Side-chain substitutions in a minibinder against a Pseudohongiella ArsR family regulator

A glutamine near the end of a helix stood out in the binding site, with nonpolar side chains to one side and a polar loop to the other. It belonged to the target, an ArsR family transcriptional regulator from Pseudohongiella, and the binder was a helical protein of 81 residues. All structures and binding effects described here were computed, and none was measured.

Target sequence: MGLNDMETQRHRLRRLRILQALSQNRPEPIGDGLIAQVLRGDVDLSFTKFNIRNSLDYLSERGLVIITLRNDDRWMAKISADGVDFLDGLGDRHLGVAHPEDF

Starting binder sequence: SKVRELLKELIELLKKTPGFKAQLLANMAEAILENEDPEVIEELKRFMIKALKILANNEKDEKIVKLGRKVRRELIKEMNQ

The two are predicted to dock like this:
Amino acid sequence: MGLNDMETQRHRLRRLRILQALSQNRPEPIGDGLIAQVLRGDVDLSFTKFNIRNSLDYLSERGLVIITLRNDDRWMAKISADGVDFLDGLGDRHLGVAHPEDF
Amino acid sequence: SKVRELLKELIELLKKTPGFKAQLLANMAEAILENEDPEVIEELKRFMIKALKILANNEKDEKIVKLGRKVRRELIKEMNQ
Repeated sequence: MGLNDMETQRHRLRRLRILQALSQNRPEPIGDGLIAQVLRGDVDLSFTKFNIRNSLDYLSERGLVIITLRNDDRWMAKISADGVDFLDGLGDRHLGVAHPEDF
Repeated sequence: SKVRELLKELIELLKKTPGFKAQLLANMAEAILENEDPEVIEELKRFMIKALKILANNEKDEKIVKLGRKVRRELIKEMNQ
């Protein structure tokens, strides 16, 4: 297993964990700072502001989250209906997001 | 306080429970106990109230459900004061 494979799997799992965190506050958005607080302590995945924002952009581009605020100080996001369906094992698989049945 | 002691009890139980959902709730509870910013604490409490409702509907371990409902009830009560 190469470094690129491990990095890819870390990105996929990070994206899943962010979806899972957002789903616990639906239908309301939460800020990237709060996401970092509730996902803290994962040394391997490292939920920095940078990593969270990159993951939110990725998920938004695929329709799994809705970014409701995007400025330098704060991003706000909520899970979309398609994101909920993904977490429930319904709808399309997304290769760039770890599937909840795998973890 | 009553809420603080219940949160500690819940954390102990959740840390013995497998799965990411238990870990997430434990992290929320720990963040509430450790944070110093009142605005962040309030946001975390609101988040936890919603997460504990979902827990009550989906978790099969009755000890966790019962304690989670008690924590949720006390959080709501505290925030209405």

The binder's second and third helices both lay against this glutamine, the target's Gln24. Each design was compared with the parent, meaning the best binder up to that point, and substitutions always refer to the binder.

The Asn27Gly design seemed, in prediction, to bind less strongly than the parent. Asn27, in the second helix, had packed against the target's Val38 and hydrogen-bonded to its backbone. Glycine, which has no side chain and tends to destabilize helices, only grazed that region, and a new bond from binder Asn35 to target Gln37 evidently did not compensate.

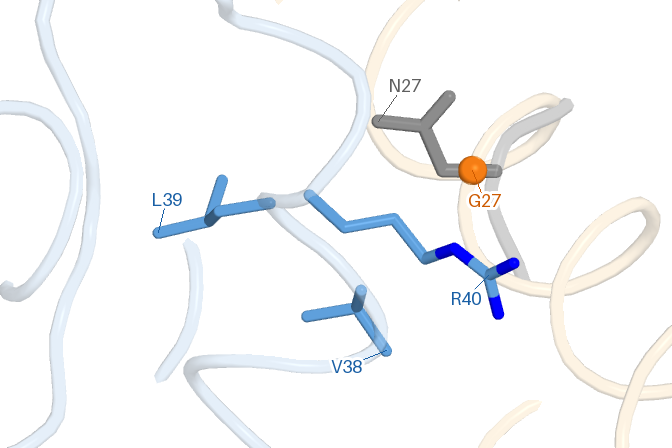
Asn27Gly beside target Val38, Leu39 and Arg40, with the old side chain gray, the new orange and target residues blue, as in all close-ups. These views use one predicted model apiece and draw its polar contacts as dashes; a bond that most other predictions lack is treated as absent in the text.

For Phe47Ile, in the third helix, the computed verdict was destabilizing for binding. The phenyl ring had spanned the target's Gln24, Asn25, Ile30, Leu34 and Val38. Isoleucine lost Gln24 and Val38, and binding suffered despite new hydrogen bonds elsewhere, suggesting that this patch needed breadth as well as hydrophobicity.

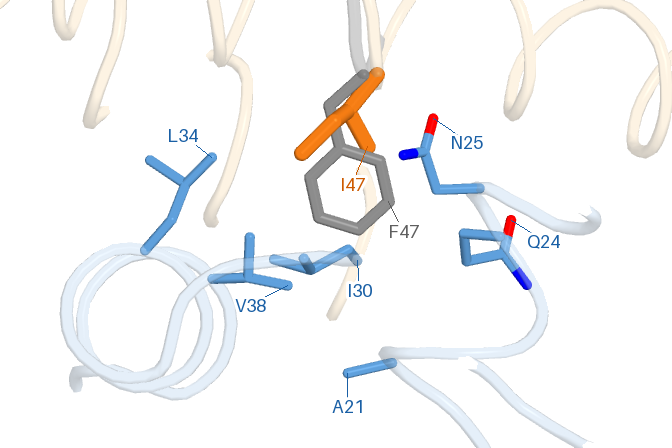
Phe47Ile among target Ala21, Gln24, Asn25, Ile30, Leu34 and Val38.

The Ala51Glu substitution severely compromised predicted affinity. Ala51, one turn further along, had only just reached the target's Gln24, and with glutamate no reliable complex could be modelled. There may have been too little room for a long, charged side chain.

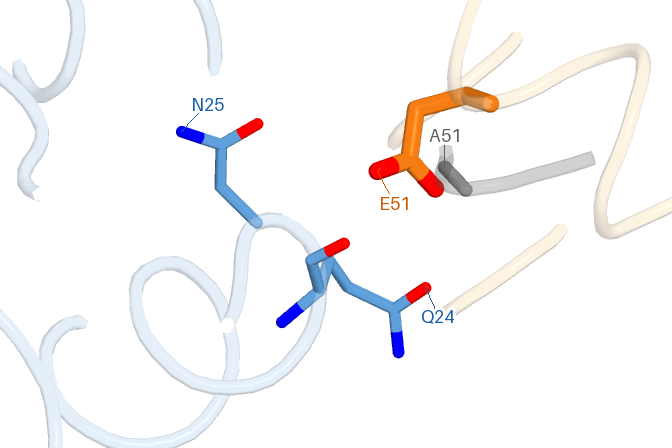
Ala51Glu near target Gln24 and Asn25.

With Phe20Ile, modelled binding worsened. Phe20, in the second helix, had rested on the target's Arg17, Gln20 and Leu39. Isoleucine kept the first two, while binder Leu24 exchanged target Ala21 for Gln20. A flat ring probably lay better along the arginine and glutamine than a branched chain did.

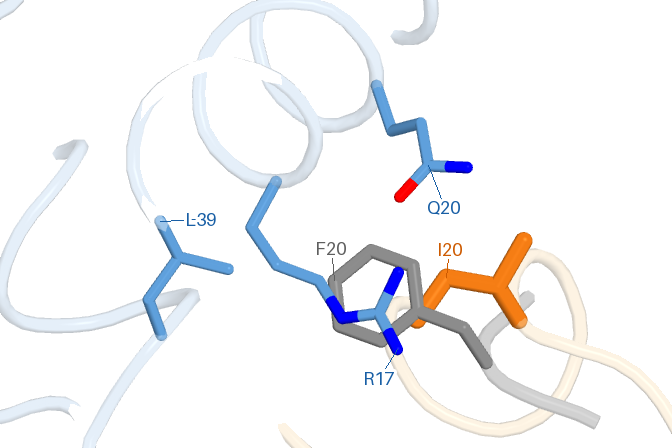
Phe20Ile against target Arg17, Gln20 and Leu39.

The design combining Phe47Thr and Lys50Leu was expected to bind far less strongly than the parent. It removed both the broad ring and a lysine that had lain against the target's Asn25 and Glu28. No credible binding arrangement emerged, and this design alone could not apportion the damage.

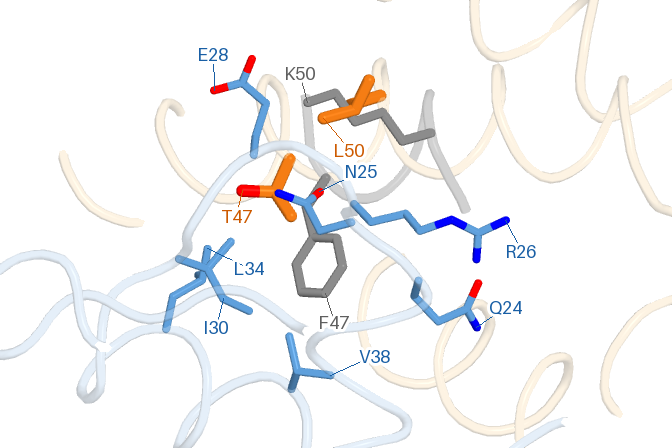
Phe47Thr and Lys50Leu facing target Gln24, Asn25, Arg26, Glu28, Ile30, Leu34 and Val38.

Asn27Met was computed to be strongly destabilizing for binding. Methionine gave up the hydrogen bond to the backbone of target Val38 and reached instead to Gly41 and Asp42. The salt bridge from binder Glu34 to target Arg40 also disappeared, along with some packing by binder Phe20 and Leu24. Together with the glycine result, this pointed to a need for a compact hydrogen-bonding side chain.

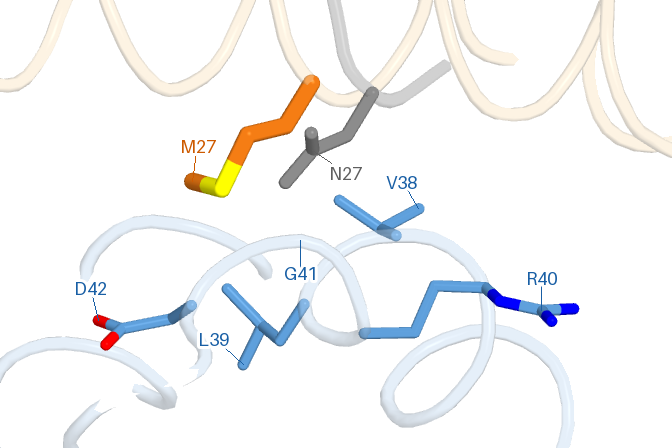
Asn27Met alongside target Val38, Leu39, Arg40, Gly41 and Asp42.

Lys50Leu on its own sharply reduced predicted affinity. The lysine's contacts with target Asn25 and Glu28 gave way to a complex that could not be placed with confidence, so this substitution was sufficient for a loss like that of the earlier pair. Leucine was presumably a poor match for such polar neighbors.

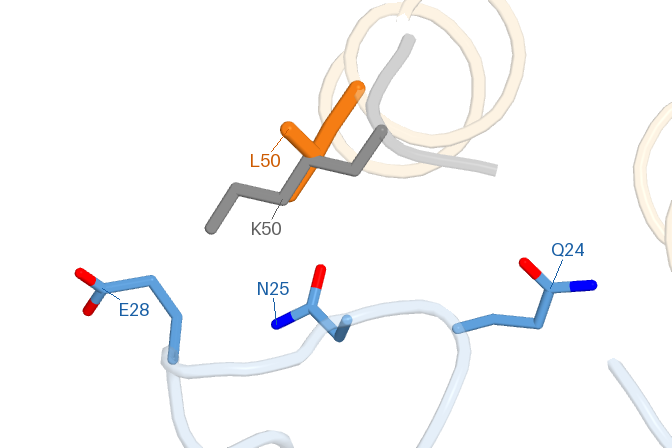
Lys50Leu near target Gln24, Asn25 and Glu28.

In the case of Ile54His, predicted binding improved. Isoleucine, in the third helix, had packed only on the target's Gln24. Histidine kept that contact, added packing on Arg26 and hydrogen-bonded to its backbone, so a polar ring appeared to suit the target's loop. This design became the parent.

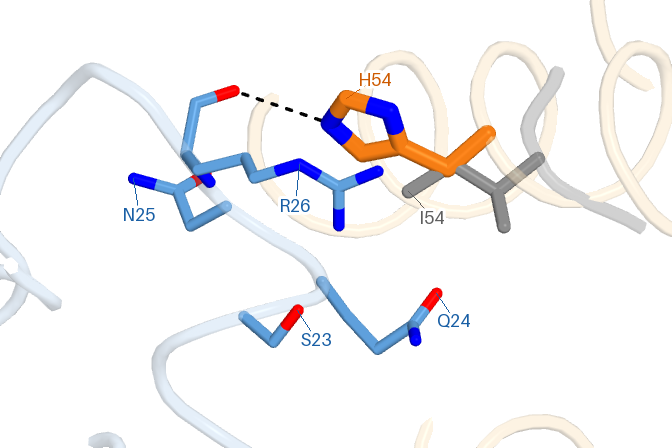
Ile54His beside target Ser23, Gln24, Asn25 and Arg26.

The Leu24Glu design appeared in the models to bind far more weakly than its parent. Leu24, in the second helix, had nestled among the target's Ala21, Gln24 and Val38, whereas glutamate yielded no dependable complex. The cost of burying a charge on this largely nonpolar surface was a likely cause.

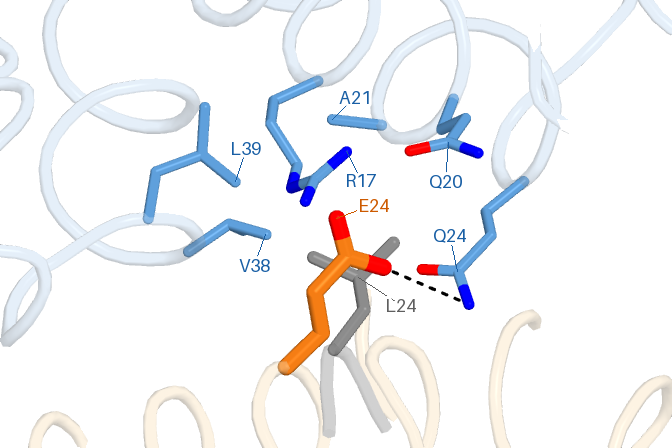
Leu24Glu among target Arg17, Gln20, Ala21, Gln24, Val38 and Leu39.

The prediction for Phe47Ser was a less stable complex. Serine hydrogen-bonded to the target's Asn25, and binder Ala51 settled against target Gln24, but all the ring's packing was lost. As with isoleucine, a smaller residue seemed to leave too much of the patch uncovered.

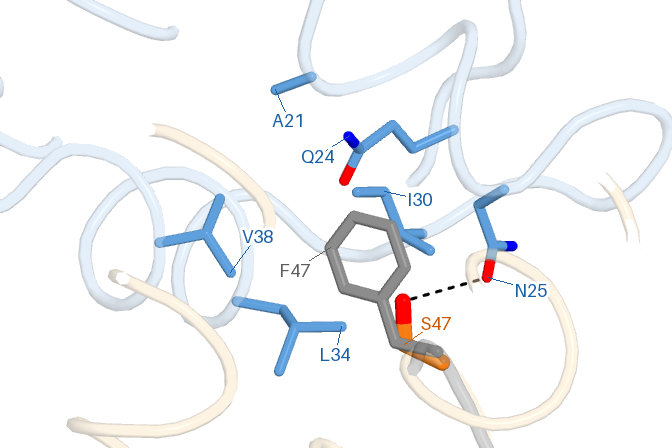
Phe47Ser among target Ala21, Gln24, Asn25, Ile30, Leu34 and Val38.

The His54Lys substitution lowered expected affinity. Lysine still packed on the target's Gln24 but lost both the packing and the hydrogen bond at Arg26, whose positive charge may have repelled it. A backbone-to-backbone hydrogen bond that the parent made between binder Ala51 and target Gln24 was also lost.

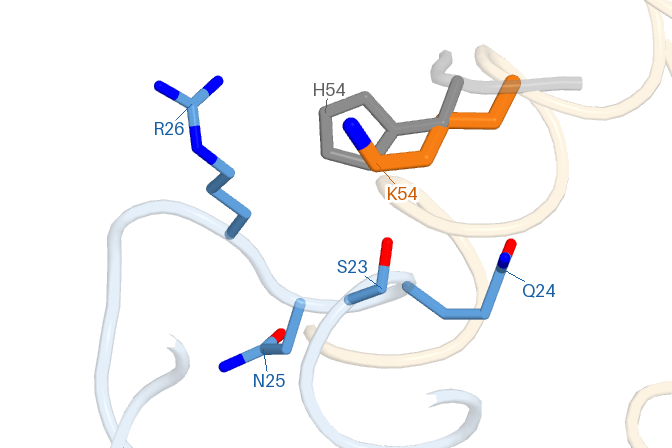
His54Lys beside target Ser23, Gln24, Asn25 and Arg26.

With Glu43Tyr, modelled binding deteriorated greatly. Glu43, in the third helix, had packed on the target's Leu34 and formed a salt bridge with Arg74, in a strand. Tyrosine scarcely met either, and hydrogen bonds gained elsewhere apparently could not replace a well-placed negative charge.

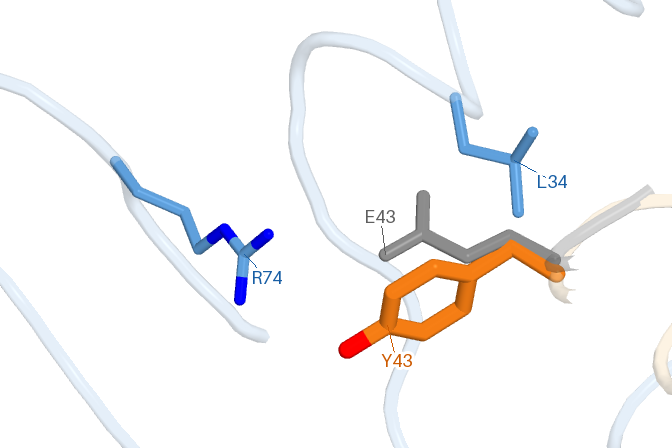
Glu43Tyr near target Leu34 and Arg74.

The Met28Ile design was predicted to bind more strongly than the parent. Both side chains packed on the target's Val38 from the second helix, so the contacts did not explain the gain, although isoleucine, being less flexible, may have lost less freedom on binding. It was carried forward with His54.

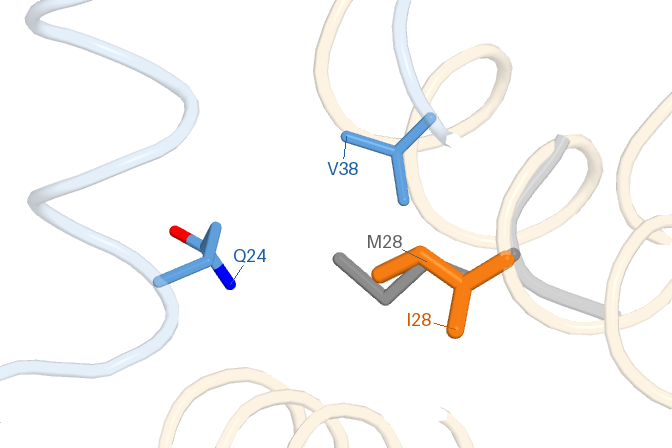
Met28Ile with target Gln24 and Val38.

For Phe20Ile paired with Lys21Arg, the computed effect on binding was destabilizing. Isoleucine again missed the target's Leu39, and arginine, like lysine, only brushed target Gln24. Binder Leu24 shifted from target Ala21 and Val38 to Gln20. The result resembled that of Phe20Ile alone, leaving the arginine's contribution unclear.

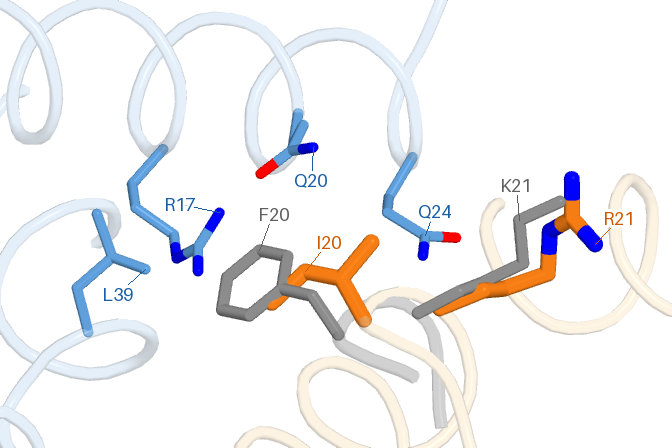
Phe20Ile and Lys21Arg facing target Arg17, Gln20, Gln24 and Leu39.

Glu43Asp and Ala51Gly together compromised predicted affinity. Aspartate kept the charge and the packing on target Leu34 but lost the salt bridge to Arg74, probably for lack of reach. Glycine lost the backbone hydrogen bond with target Gln24. Either change, or both, could have been responsible.

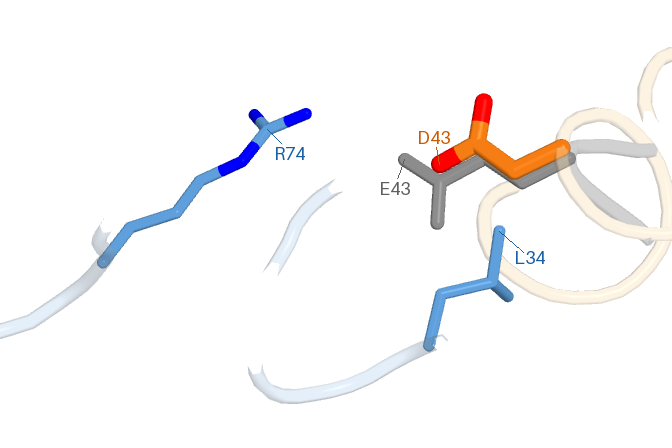
Glu43Asp near target Leu34 and Arg74.

When Lys21Val was combined with Lys50Asn, modelled binding improved. Valine packed on the target's Gln24, which lysine had hardly reached. Asparagine retained the packing on target Asn25 and added a hydrogen bond to it, something a leucine side chain could not offer. Neither substitution was tested alone, and both entered the parent.

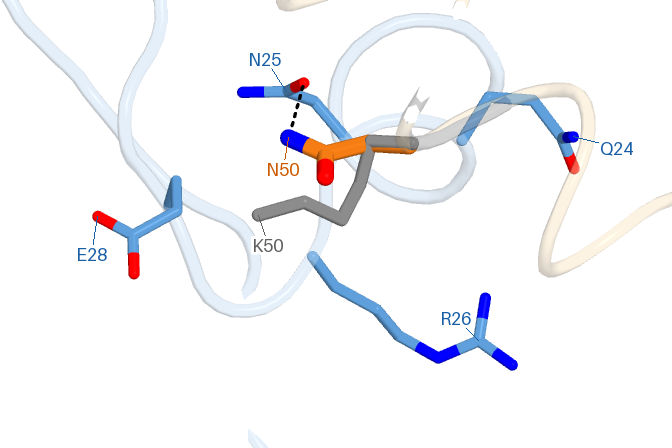
Lys50Asn facing target Gln24, Asn25, Arg26 and Glu28.

The Phe20Tyr design seemed, by computation, to bind about as strongly as the parent. Tyrosine packed on the target's Arg17 and Gln20 but not Leu39, while binder Leu25 gained contact with target Gln24. Isoleucine had also lost Leu39 and fared worse, so the aromatic ring probably mattered more than that contact. The parent kept Phe20.

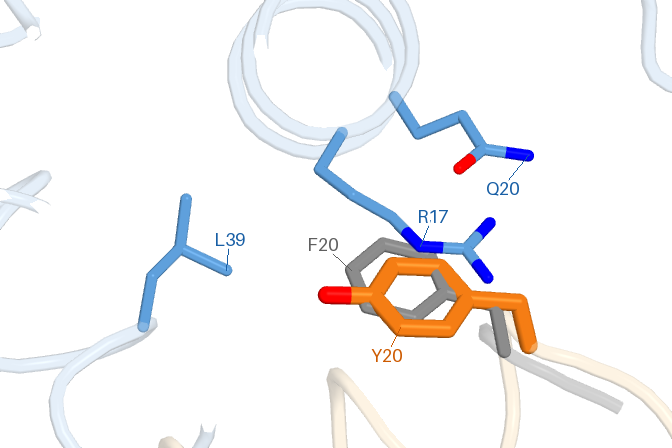
Phe20Tyr against target Arg17, Gln20 and Leu39.

Arg46Asn with His54Asn was predicted to be neutral for binding. Binder position 46 stayed at the fringe of target Asn25. Asn54 packed on the target's Arg26 and hydrogen-bonded to the backbones of both Gln24 and Arg26, plausibly filling the role of histidine. Neither substitution was adopted.

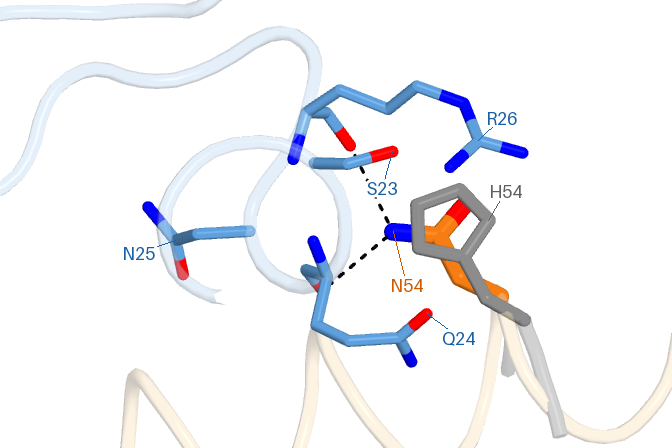
His54Asn beside target Ser23, Gln24, Asn25 and Arg26.

The pairing of His54Asp and Leu55Met reduced expected affinity. Aspartate formed a salt bridge with the target's Arg26 but gave up histidine's packing and backbone hydrogen bond, and methionine lost leucine's faint contact with target Gln24. Although the effects could not be separated, the result fitted a preference for bonding to the loop's backbone over pairing with its charge.

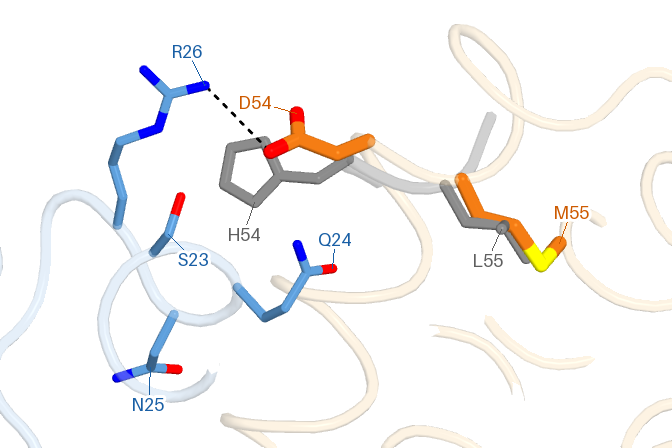
His54Asp and Leu55Met near target Ser23, Gln24, Asn25 and Arg26.

The best design overall carried Lys21Val, Met28Ile, Lys50Asn and Ile54His. It was predicted to bind far better than the starting binder, through a confidently modelled interface.

Final binder sequence: SKVRELLKELIELLKKTPGFVAQLLANIAEAILENEDPEVIEELKRFMINALKHLANNEKDEKIVKLGRKVRRELIKEMNQ

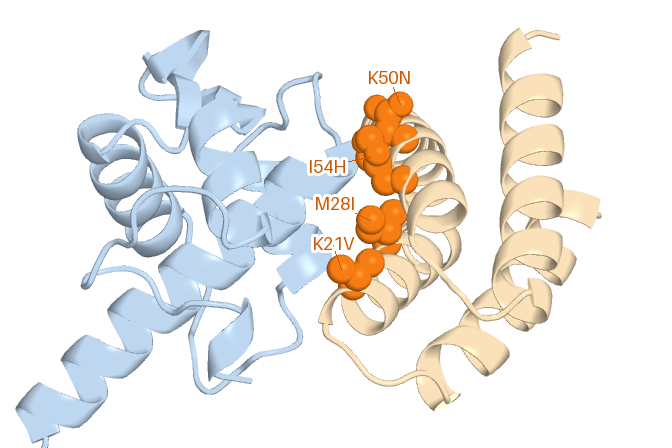
The final complex, with the target pale blue, the binder pale orange and side chains that differ from the start as orange spheres.

For this target, the predictions favored a nonpolar center built from the binder's second and third helices. Binder Phe47 covered the patch from target Gln24 and Asn25 to Ile30, Leu34 and Val38, with binder Leu24, Ile28 and Leu44 packing nearby. Binder position 20 called for an aromatic ring, phenylalanine or tyrosine, against target Arg17 and Gln20, and position 51 for a small alanine close to target Gln24.

Around this center, the predictions favored polar side chains of the right reach: Asn27 for the backbone of target Val38, Glu43 for target Arg74, and histidine, or possibly asparagine, at position 54 for the backbone of target Arg26. Binder Asn50 against target Asn25 and binder Val21 against target Gln24 were supported only as a pair, and the salt bridge from binder Glu34 to target Arg40 was present but never tested directly. The changes to avoid, according to the models, were glutamate at binder positions 24 or 51, smaller replacements for the rings at 20 and 47, glycine or methionine at 27, tyrosine at 43, leucine at 50, and lysine, or perhaps any charged residue, at 54.